Designing a small helical binder for a DUF4440 protein

A tryptophan on a strand of the target, a DUF4440 domain-containing protein from Bradyrhizobium, is the landmark of this binding site. Nearby runs a target helix bearing both aromatic and acidic side chains. The binder is a 66-residue miniprotein that meets this surface with two helices.

Target sequence: MTVEPLPTASAGVVEFFRDWLETFAGYVREVDYASARPLFHPDVLAFGTHNDVIPGLDQWVTTQWDNVWPKTTGFRFVLDQTSVLASSDGSMATVIAPWTSTGYHPDDSAFPRPGRATMIFSRNGDGWLCVHSHMSLNRGVPQASHANRPVKAR

Starting binder: GMSIEEMSQEEREEIREELMPIFAKLFKGVNRIGALAAATGDPKIDELLYKGIEALRQLRAVINSL

Here is the predicted structure of the unmutated complex.
Amino acid sequence: MTVEPLPTASAGVVEFFRDWLETFAGYVREVDYASARPLFHPDVLAFGTHNDVIPGLDQWVTTQWDNVWPKTTGFRFVLDQTSVLASSDGSMATVIAPWTSTGYHPDDSAFPRPGRATMIFSRNGDGWLCVHSHMSLNRGVPQASHANRPVKAR
Amino acid sequence: GMSIEEMSQEEREEIREELMPIFAKLFKGVNRIGALAAATGDPKIDELLYKGIEALRQLRAVINSL
């Protein structure tokens, strides 16, 4: 019995998720929560920094987005290193993507703030919604960032 | 016609603010088509989605450069 190849999504579906990532990253850079919210299931499950699962989009916004998006700049996914896997019936997809951003020390000096994401999507009548997000910093990257940009739209 | 270089920063920002909500509506349509491509596995839909998104990404890059 041979191991089947990875269930890589079709070229069109891969391009869709690349566009999804660019769209989301644009909202991160603008600190535009209102535009980003519809990309996610309202009951989305996310990992927080205390080893607890953060249940729901509202809690994820207050515990994570508020502490990251206004405090960093330049968020972008590394699209040419992004992989998309899909279930055989096309009902679920997993996006695996490195990302980059810029962090700031208290004295306003900048530092590179790269990381990676695993995001899981479920298909429904309204298209794709992200149902799980696991984002982490690369090893050794400082957790805190000290920019202070306003939230454009909550 | 006017080149982007001839536009003030205020003029460019005004156009970007006008176009962003329109582009958000286009994304909703593309999301529905992306789900359809995955659900059906139809290679014609998949190919058209691929080509359409490449074009939309280029248009988004123009808007973001404003």
């Amino acid at each position: 019995m041979t191991v089947e190849p990875l269930p890589t999504a079709s070229a069109g579906v891969v391009e869709f998720f690349r566009d999804w990532l660019e769209t989301f990253a644009g909202y991160v850079r603008e600190v535009d929560y209102a535009s980003a919210r519809p990309l996610f299931h309202p009951d989305v499950l996310a990992f927080g920094t205390h080893n607890d699962v953060i249940p729901g989009l509202d809690q994820w916004v207050t515990t994570q987005w508020d502490n990251v998006w206004p405090k960093t700049t330049g968020f972008r996914f590394v699209l040419d290193q992004t992989s998309v896997l899909a279930s055989s019936d096309g009902s679920m997809a997993t996006v695996i993507a490195p990302w980059t951003s810029t962090g700031y020390h208290p004295d306003d000096s900048a530092f590179p703030r790269p990381g990676r994401a695993t995001m899981i999507f479920s298909r429904n009548g309204d298209g794709w919604l992200c149902v799980h997000s696991h984002m982490s910093l690369n090893r050794g990257v400082p957790q805190a960032s000290h920019a202070n940009r306003p939230v454009k739209a909550r | 016609g006017m080149s982007i270089e001839e536009m003030s920063q205020e003029e460019r920002e005004e156009i970007r603010e006008e176009l962003m909500p329109i582009f958000a509506k286009l994304f909703k349509g593309v999301n529905r088509i992306g789900a359809l491509a995955a659900a059906t596995g139809d290679p014609k839909i998949d190919e058209l989605l691929y080509k359409g998104i490449e074009a939309l990404r280029q248009l988004r890059a123009v808007i973001n450069s404003l």

All structures here are computed, and every verdict on binding is a prediction from a score of the modeled interface, with nothing measured. Each variant is built on and compared with the template, the best design up to that point. Changes always refer to binder residues.

What does Y50R, arginine for tyrosine on the binder's second helix, do? It brings a predicted gain and becomes the template. The tyrosine lay against target A11, G12 and E15, whereas the arginine finds no lasting partner. Elsewhere, binder F23 now meets target T23 and binder L56 meets target D19, while binder A38 leaves target G90 and binder D46 loses its hydrogen bonds to target S10 and G12. A positive charge may suit this acidic neighborhood, but the contacts offer no clear explanation.

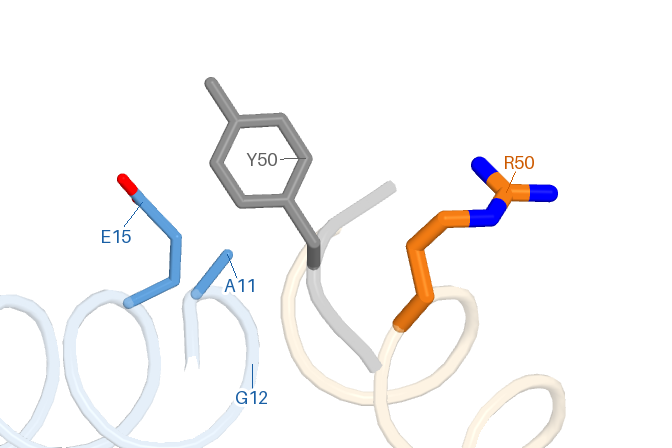
Y50R beside target A11, G12 and E15, with the old side chain gray, the new one orange and target residues blue. These views use one predicted model apiece and draw its polar contacts as dashes; only those that persist from model to model count as bonds in the text.

How does another arginine fare, A39R on the first helix? Predicted affinity is about the same, and the template stays. The alanine only grazed target R123. The arginine packs against it but also brings two positive charges together, so the added contact and the repulsion may cancel.

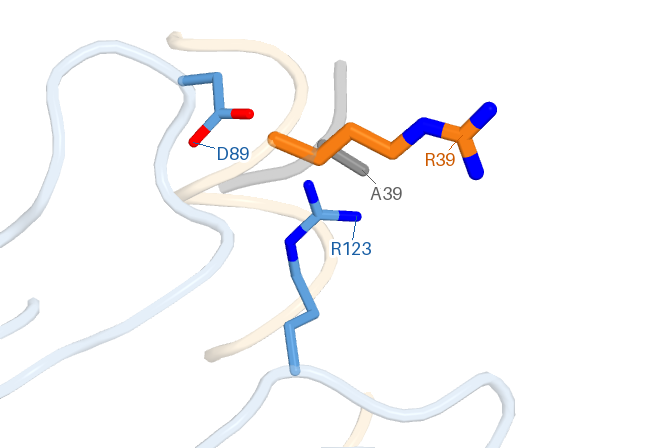
A39R with target D89 and R123.

What happens with L49Y+R57E, both on the second helix? The pair gives a large predicted loss and is dropped. Binder L49 had only brushed target G12, while binder R57 formed a salt bridge with target E15. The variant has no reliably modeled pose. Turning the charge negative beside a glutamate is a plausible cause, though the bulkier tyrosine could also be responsible.

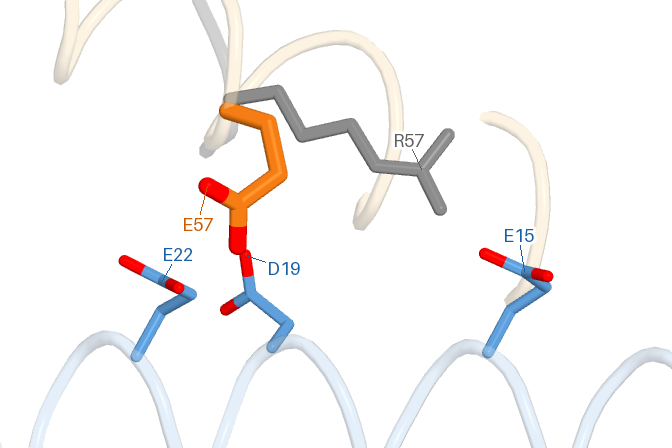
R57E near target E15, D19 and E22, with the variant laid onto the template's pose.

Can isoleucine stand in for asparagine on the first helix, as N31I? This variant ranks far lower and is set aside. The asparagine nestled against target F16, G127 and W128, the landmark tryptophan, and hydrogen-bonded to the W128 backbone. With isoleucine, the binder cannot be placed with confidence. A hydrocarbon side chain cannot supply that bond, which suggests that this spot needs a polar group despite its aromatic surroundings.

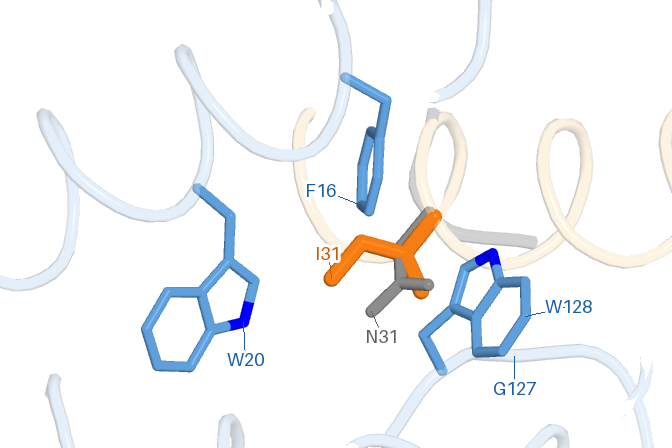
N31I among target F16, W20, G127 and W128, with the variant superimposed on the template's pose.

What comes of A38V, farther along the same helix? Predicted affinity decreases, so alanine stays. It made only light contact with target D89, G90, R123 and W128, while valine presses on V13, G90 and W128. Closer packing is not always a benefit: the branched side chain may crowd this spot, and valine is also less comfortable in a helix.

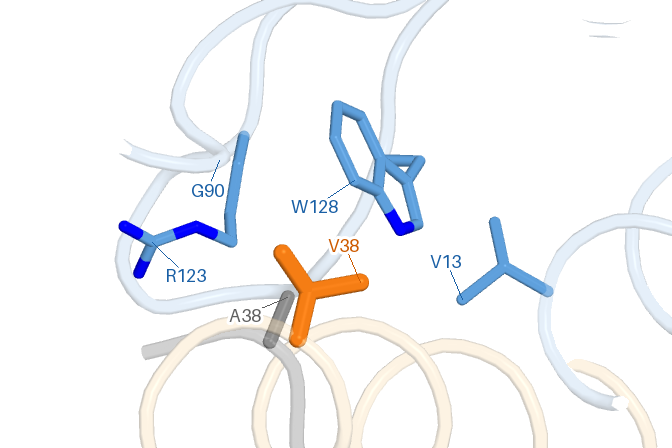
A38V with target V13, G90, R123 and W128.

How does N31L+L49V, one change on each helix, compare? It is far inferior by the score and is not kept. The binder adopts a different pose. Its L31 still touches target F16 but trades G127 and W128, including the backbone hydrogen bond, for W20, T23 and L39. Binder position 49 moves from the edge of target G12 to D126. The two changes cannot be separated, but the result agrees with N31I in suggesting that the asparagine helps fix the binder's position.

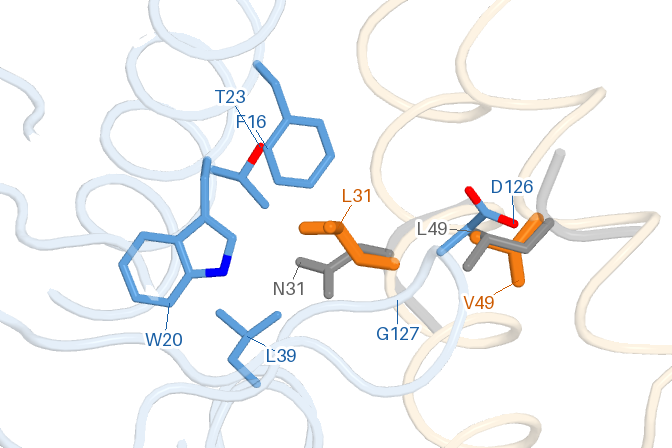
N31L+L49V with target F16, W20, T23, L39, D126 and G127, the old binder laid onto the new pose.

What about I53V, which removes a single carbon on the second helix? It ranks higher and joins Y50R in the template. Isoleucine packed against target E15 and F16, and valine keeps these while also touching D19. Binder D46 recovers its hydrogen bonds to target S10 and the G12 backbone, and binder A38 returns to target G90. The smaller side chain probably lets the helix settle more snugly.

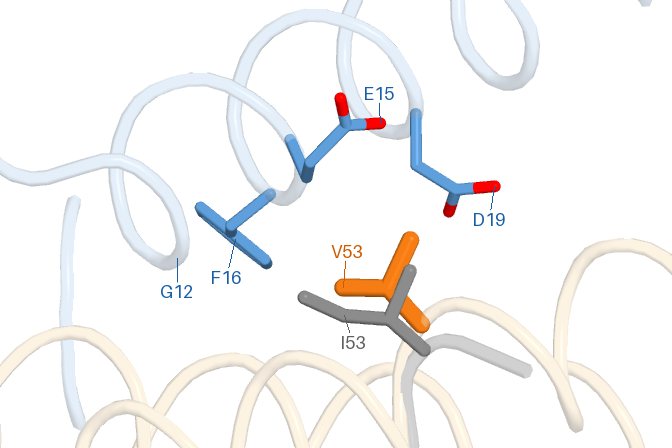
I53V with target G12, E15, F16 and D19.

What does A35Y, an aromatic ring on the first helix, bring? The ranking is essentially level, and the change is not adopted. Alanine rested on target R123 and G127. Tyrosine spreads over G90, R123 and W128 and hydrogen-bonds to R123, but binder A38 loses touch with target G90. There seems to be room for a ring here, although it may simply exchange old contacts for new ones.

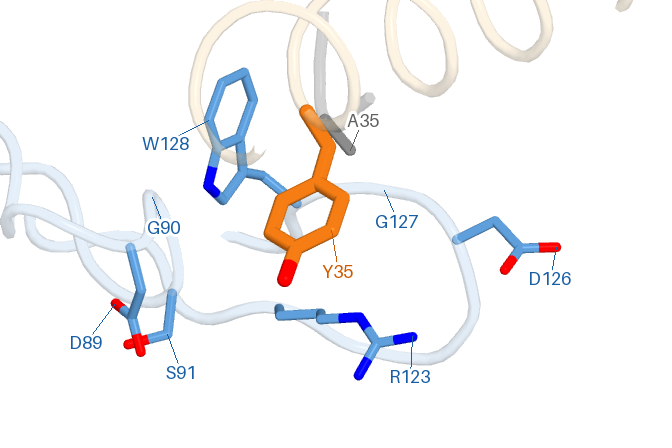
A35Y with target D89, G90, S91, R123, D126, G127 and W128.

And a tyrosine near the end of the second helix, R60Y? The result is a large predicted loss, so arginine remains. It formed a salt bridge with target D19 and hydrogen bonds to the D19 backbone and to T23. No trustworthy pose emerges for the tyrosine variant. A rigid, uncharged ring presumably cannot replace a flexible, positive side chain that donates hydrogen bonds in several directions.

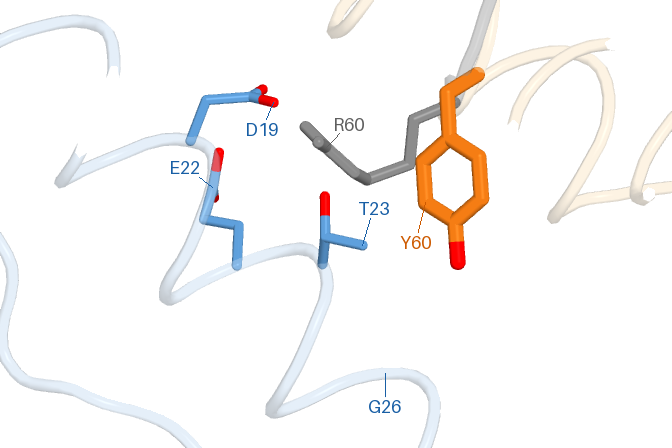
R60Y near target D19, E22, T23 and G26, with the variant placed on the template's pose.

Where does G34A+L56H, with a change on each helix, land? Predicted affinity increases, and both changes enter the template. The glycine scarcely reached target V13 and W128, whereas alanine packs on F16 and its backbone hydrogen-bonds to W128. The leucine leaned on target D19, and histidine adds a hydrogen bond to it and contact with T23. Binder R57 gains a salt bridge with target E22 and binder R60 packs against that same residue, while binder F27 leaves target T23. Alanine may fill a small gap and steady the helix, and histidine is a more natural neighbor for aspartate, but neither can be credited alone.

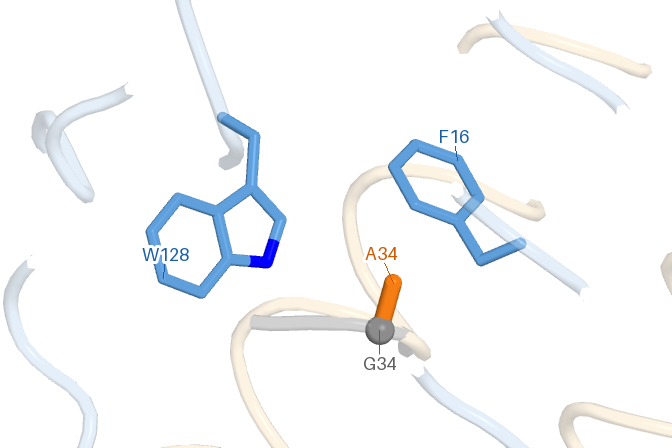
G34A with target F16 and W128.

What follows from A38G, removing a methyl group on the first helix? Predicted binding hardly moves, and the template keeps its alanine. Its packing on target G90 and W128 gives way to faint contact with V13, D89, G90, R123 and W128. Taken with A38V, this suggests that staying small matters more here than filling space.

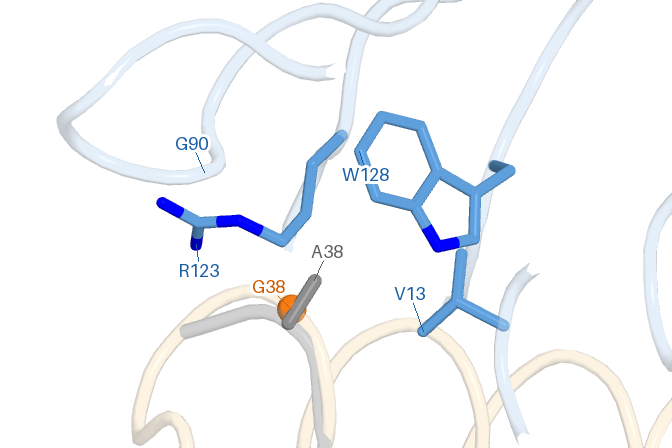
A38G with target V13, G90, R123 and W128.

How does serine compare with the new histidine, in H56S? The two rank about equally, and histidine stays. Serine keeps the hydrogen bond to target D19 but gives up the packing on D19 and T23. Binder F27 picks up contact with target D19, and binder R57 loses its salt bridge with target E15. The ring appears dispensable, and the shared hydrogen bond may be what this position offers.

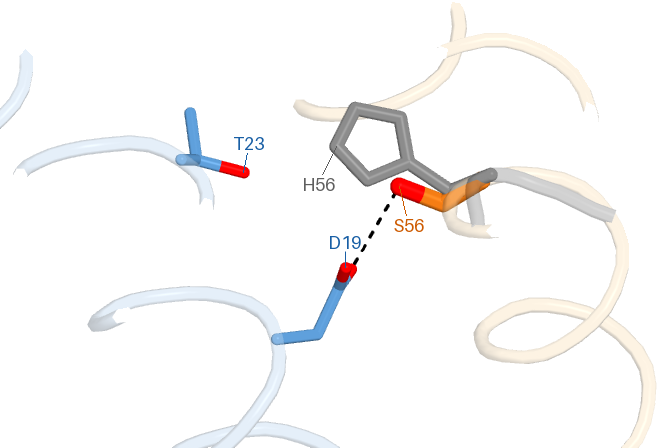
H56S with target D19 and T23.

What is the effect of M20K+D46E, on the first and second helices respectively? There is no clear predicted gain or loss, and neither is kept. The methionine skimmed target Y27, and the lysine sits near the like charge of target K152. Glutamate preserves the aspartate's hydrogen bonds to target S10 and the G12 backbone, so either acid seems able to reach them. Binder R50, which rests on target G12 in the current template, loses that contact, and the backbone bond from binder A34 to target W128 disappears.

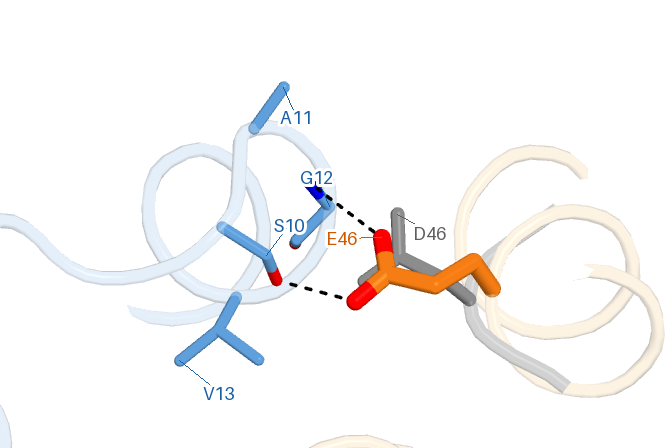
D46E with target S10, A11, G12 and V13.

What does a charge reversal on the first helix, R32D, do? The variant is roughly tied by the score, leaving the template as it is. Both side chains pack against target D126, although the aspartate now puts like charges close together, and the backbone bond of binder A34 is again absent. The arginine had no salt bridge to lose, and water may screen the repulsion beside this target loop.

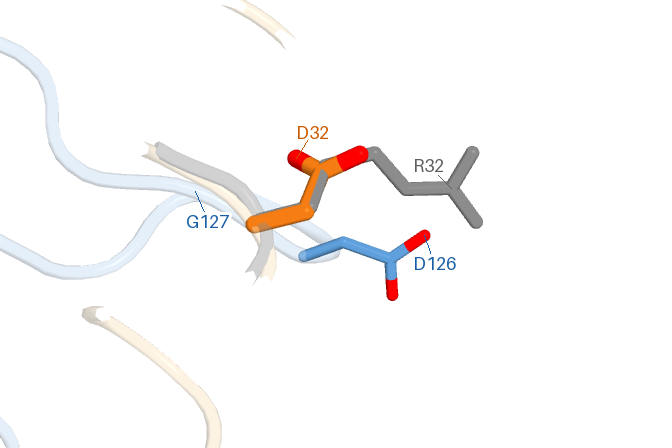
R32D with target D126 and G127.

How does A39S+R50L, again spanning both helices, turn out? Predicted affinity holds steady, and the pair is not carried forward. Alanine's packing on target R123 becomes a glancing contact of serine with D89 and R123. Leucine keeps the arginine's contact with target G12 and adds E15, while binder A34 loses its bond to target W128. Unless the changes offset each other, position 50 does not need a positive charge, and the earlier gain there may owe more to removing tyrosine.

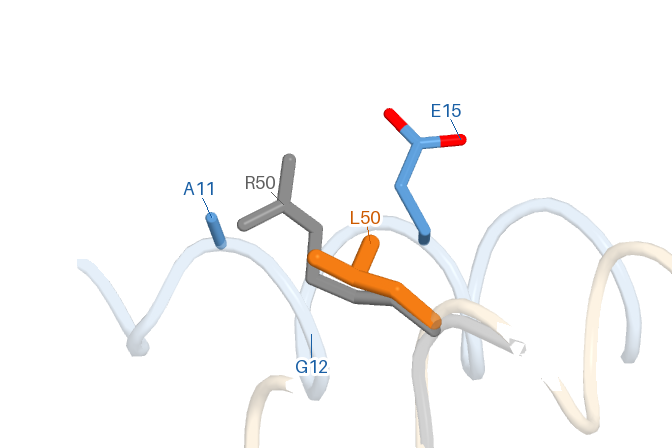
R50L with target A11, G12 and E15.

What does an added hydroxyl on the first helix, F23Y, amount to? It ranks alongside the template, which is retained. Phenylalanine lay just within reach of target T23 and Y27, and tyrosine packs against both. The backbone bond of binder A34 is missing once more. Since it comes and goes among similarly ranked variants, that bond is probably not essential.

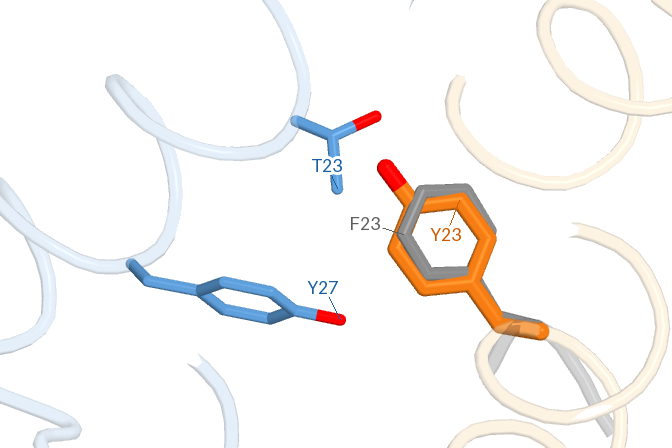
F23Y with target T23 and Y27.

What happens with F27Y+A38W, both on the first helix? Predicted affinity decreases sharply, and the pair is discarded. Tyrosine keeps the phenylalanine's packing on target F16, W20 and L39 and adds a hydrogen bond to W20. Tryptophan extends the alanine's contacts with target G90 and W128 to A9, V13 and A86, and hydrogen-bonds to the G90 backbone. However, binder A34 loses its bond to target W128 and binder A35 leaves target G127. The added contacts do not explain the loss. Crowding at position 38 would fit the valine result, but a hydroxyl in the hydrophobic patch could also be costly.

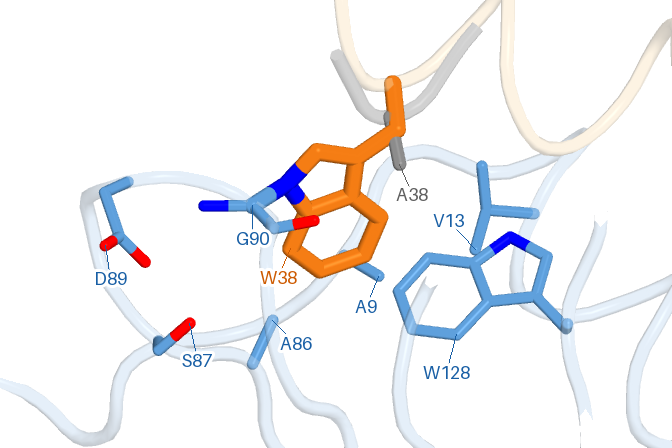
A38W with target A9, V13, A86, S87, D89, G90 and W128.

The best design overall carries G34A+Y50R+I53V+L56H. It ranks far higher than the starting binder, and its interface is predicted with confidence.

Final binder: GMSIEEMSQEEREEIREELMPIFAKLFKGVNRIAALAAATGDPKIDELLRKGVEAHRQLRAVINSL

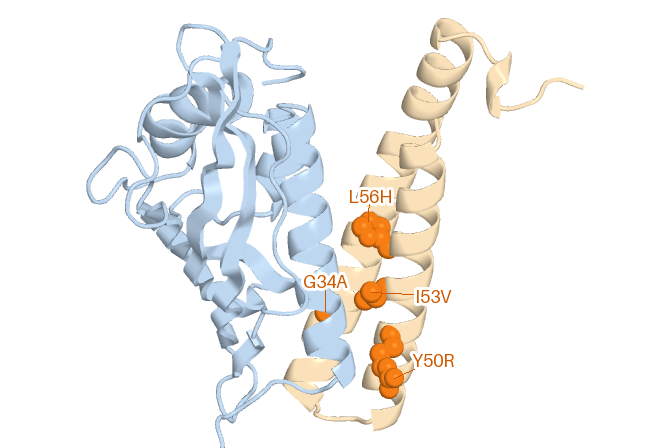
The final complex, with the target pale blue, the binder pale orange and side chains that differ from the start as orange spheres.

What, then, does this target want? The predictions favor a hydrophobic center around target F16, covered by binder F27, V30, A34, L49 and V53, with valine preferred to isoleucine at 53. Beside it they favor an asparagine at binder position 31 to hydrogen-bond with the backbone of target W128, and alanine or glycine at 38. Along the target's acidic helix they favor arginine at 60 facing D19 and E22, probably arginine at 57 facing E15 and E22, and histidine or serine at 56 to bond with D19. Either acid at binder position 46 reaches target S10 and G12.

Binder positions 23, 32, 35 and 39 tolerate the replacements tried, with no predicted benefit. The predictions argue against a hydrophobic residue at 31, valine at 38, and tyrosine at 50 or 60. They also counsel caution over tryptophan at 38, tyrosine at 27 or 49, and an acid at 57, although these were tested only in pairs.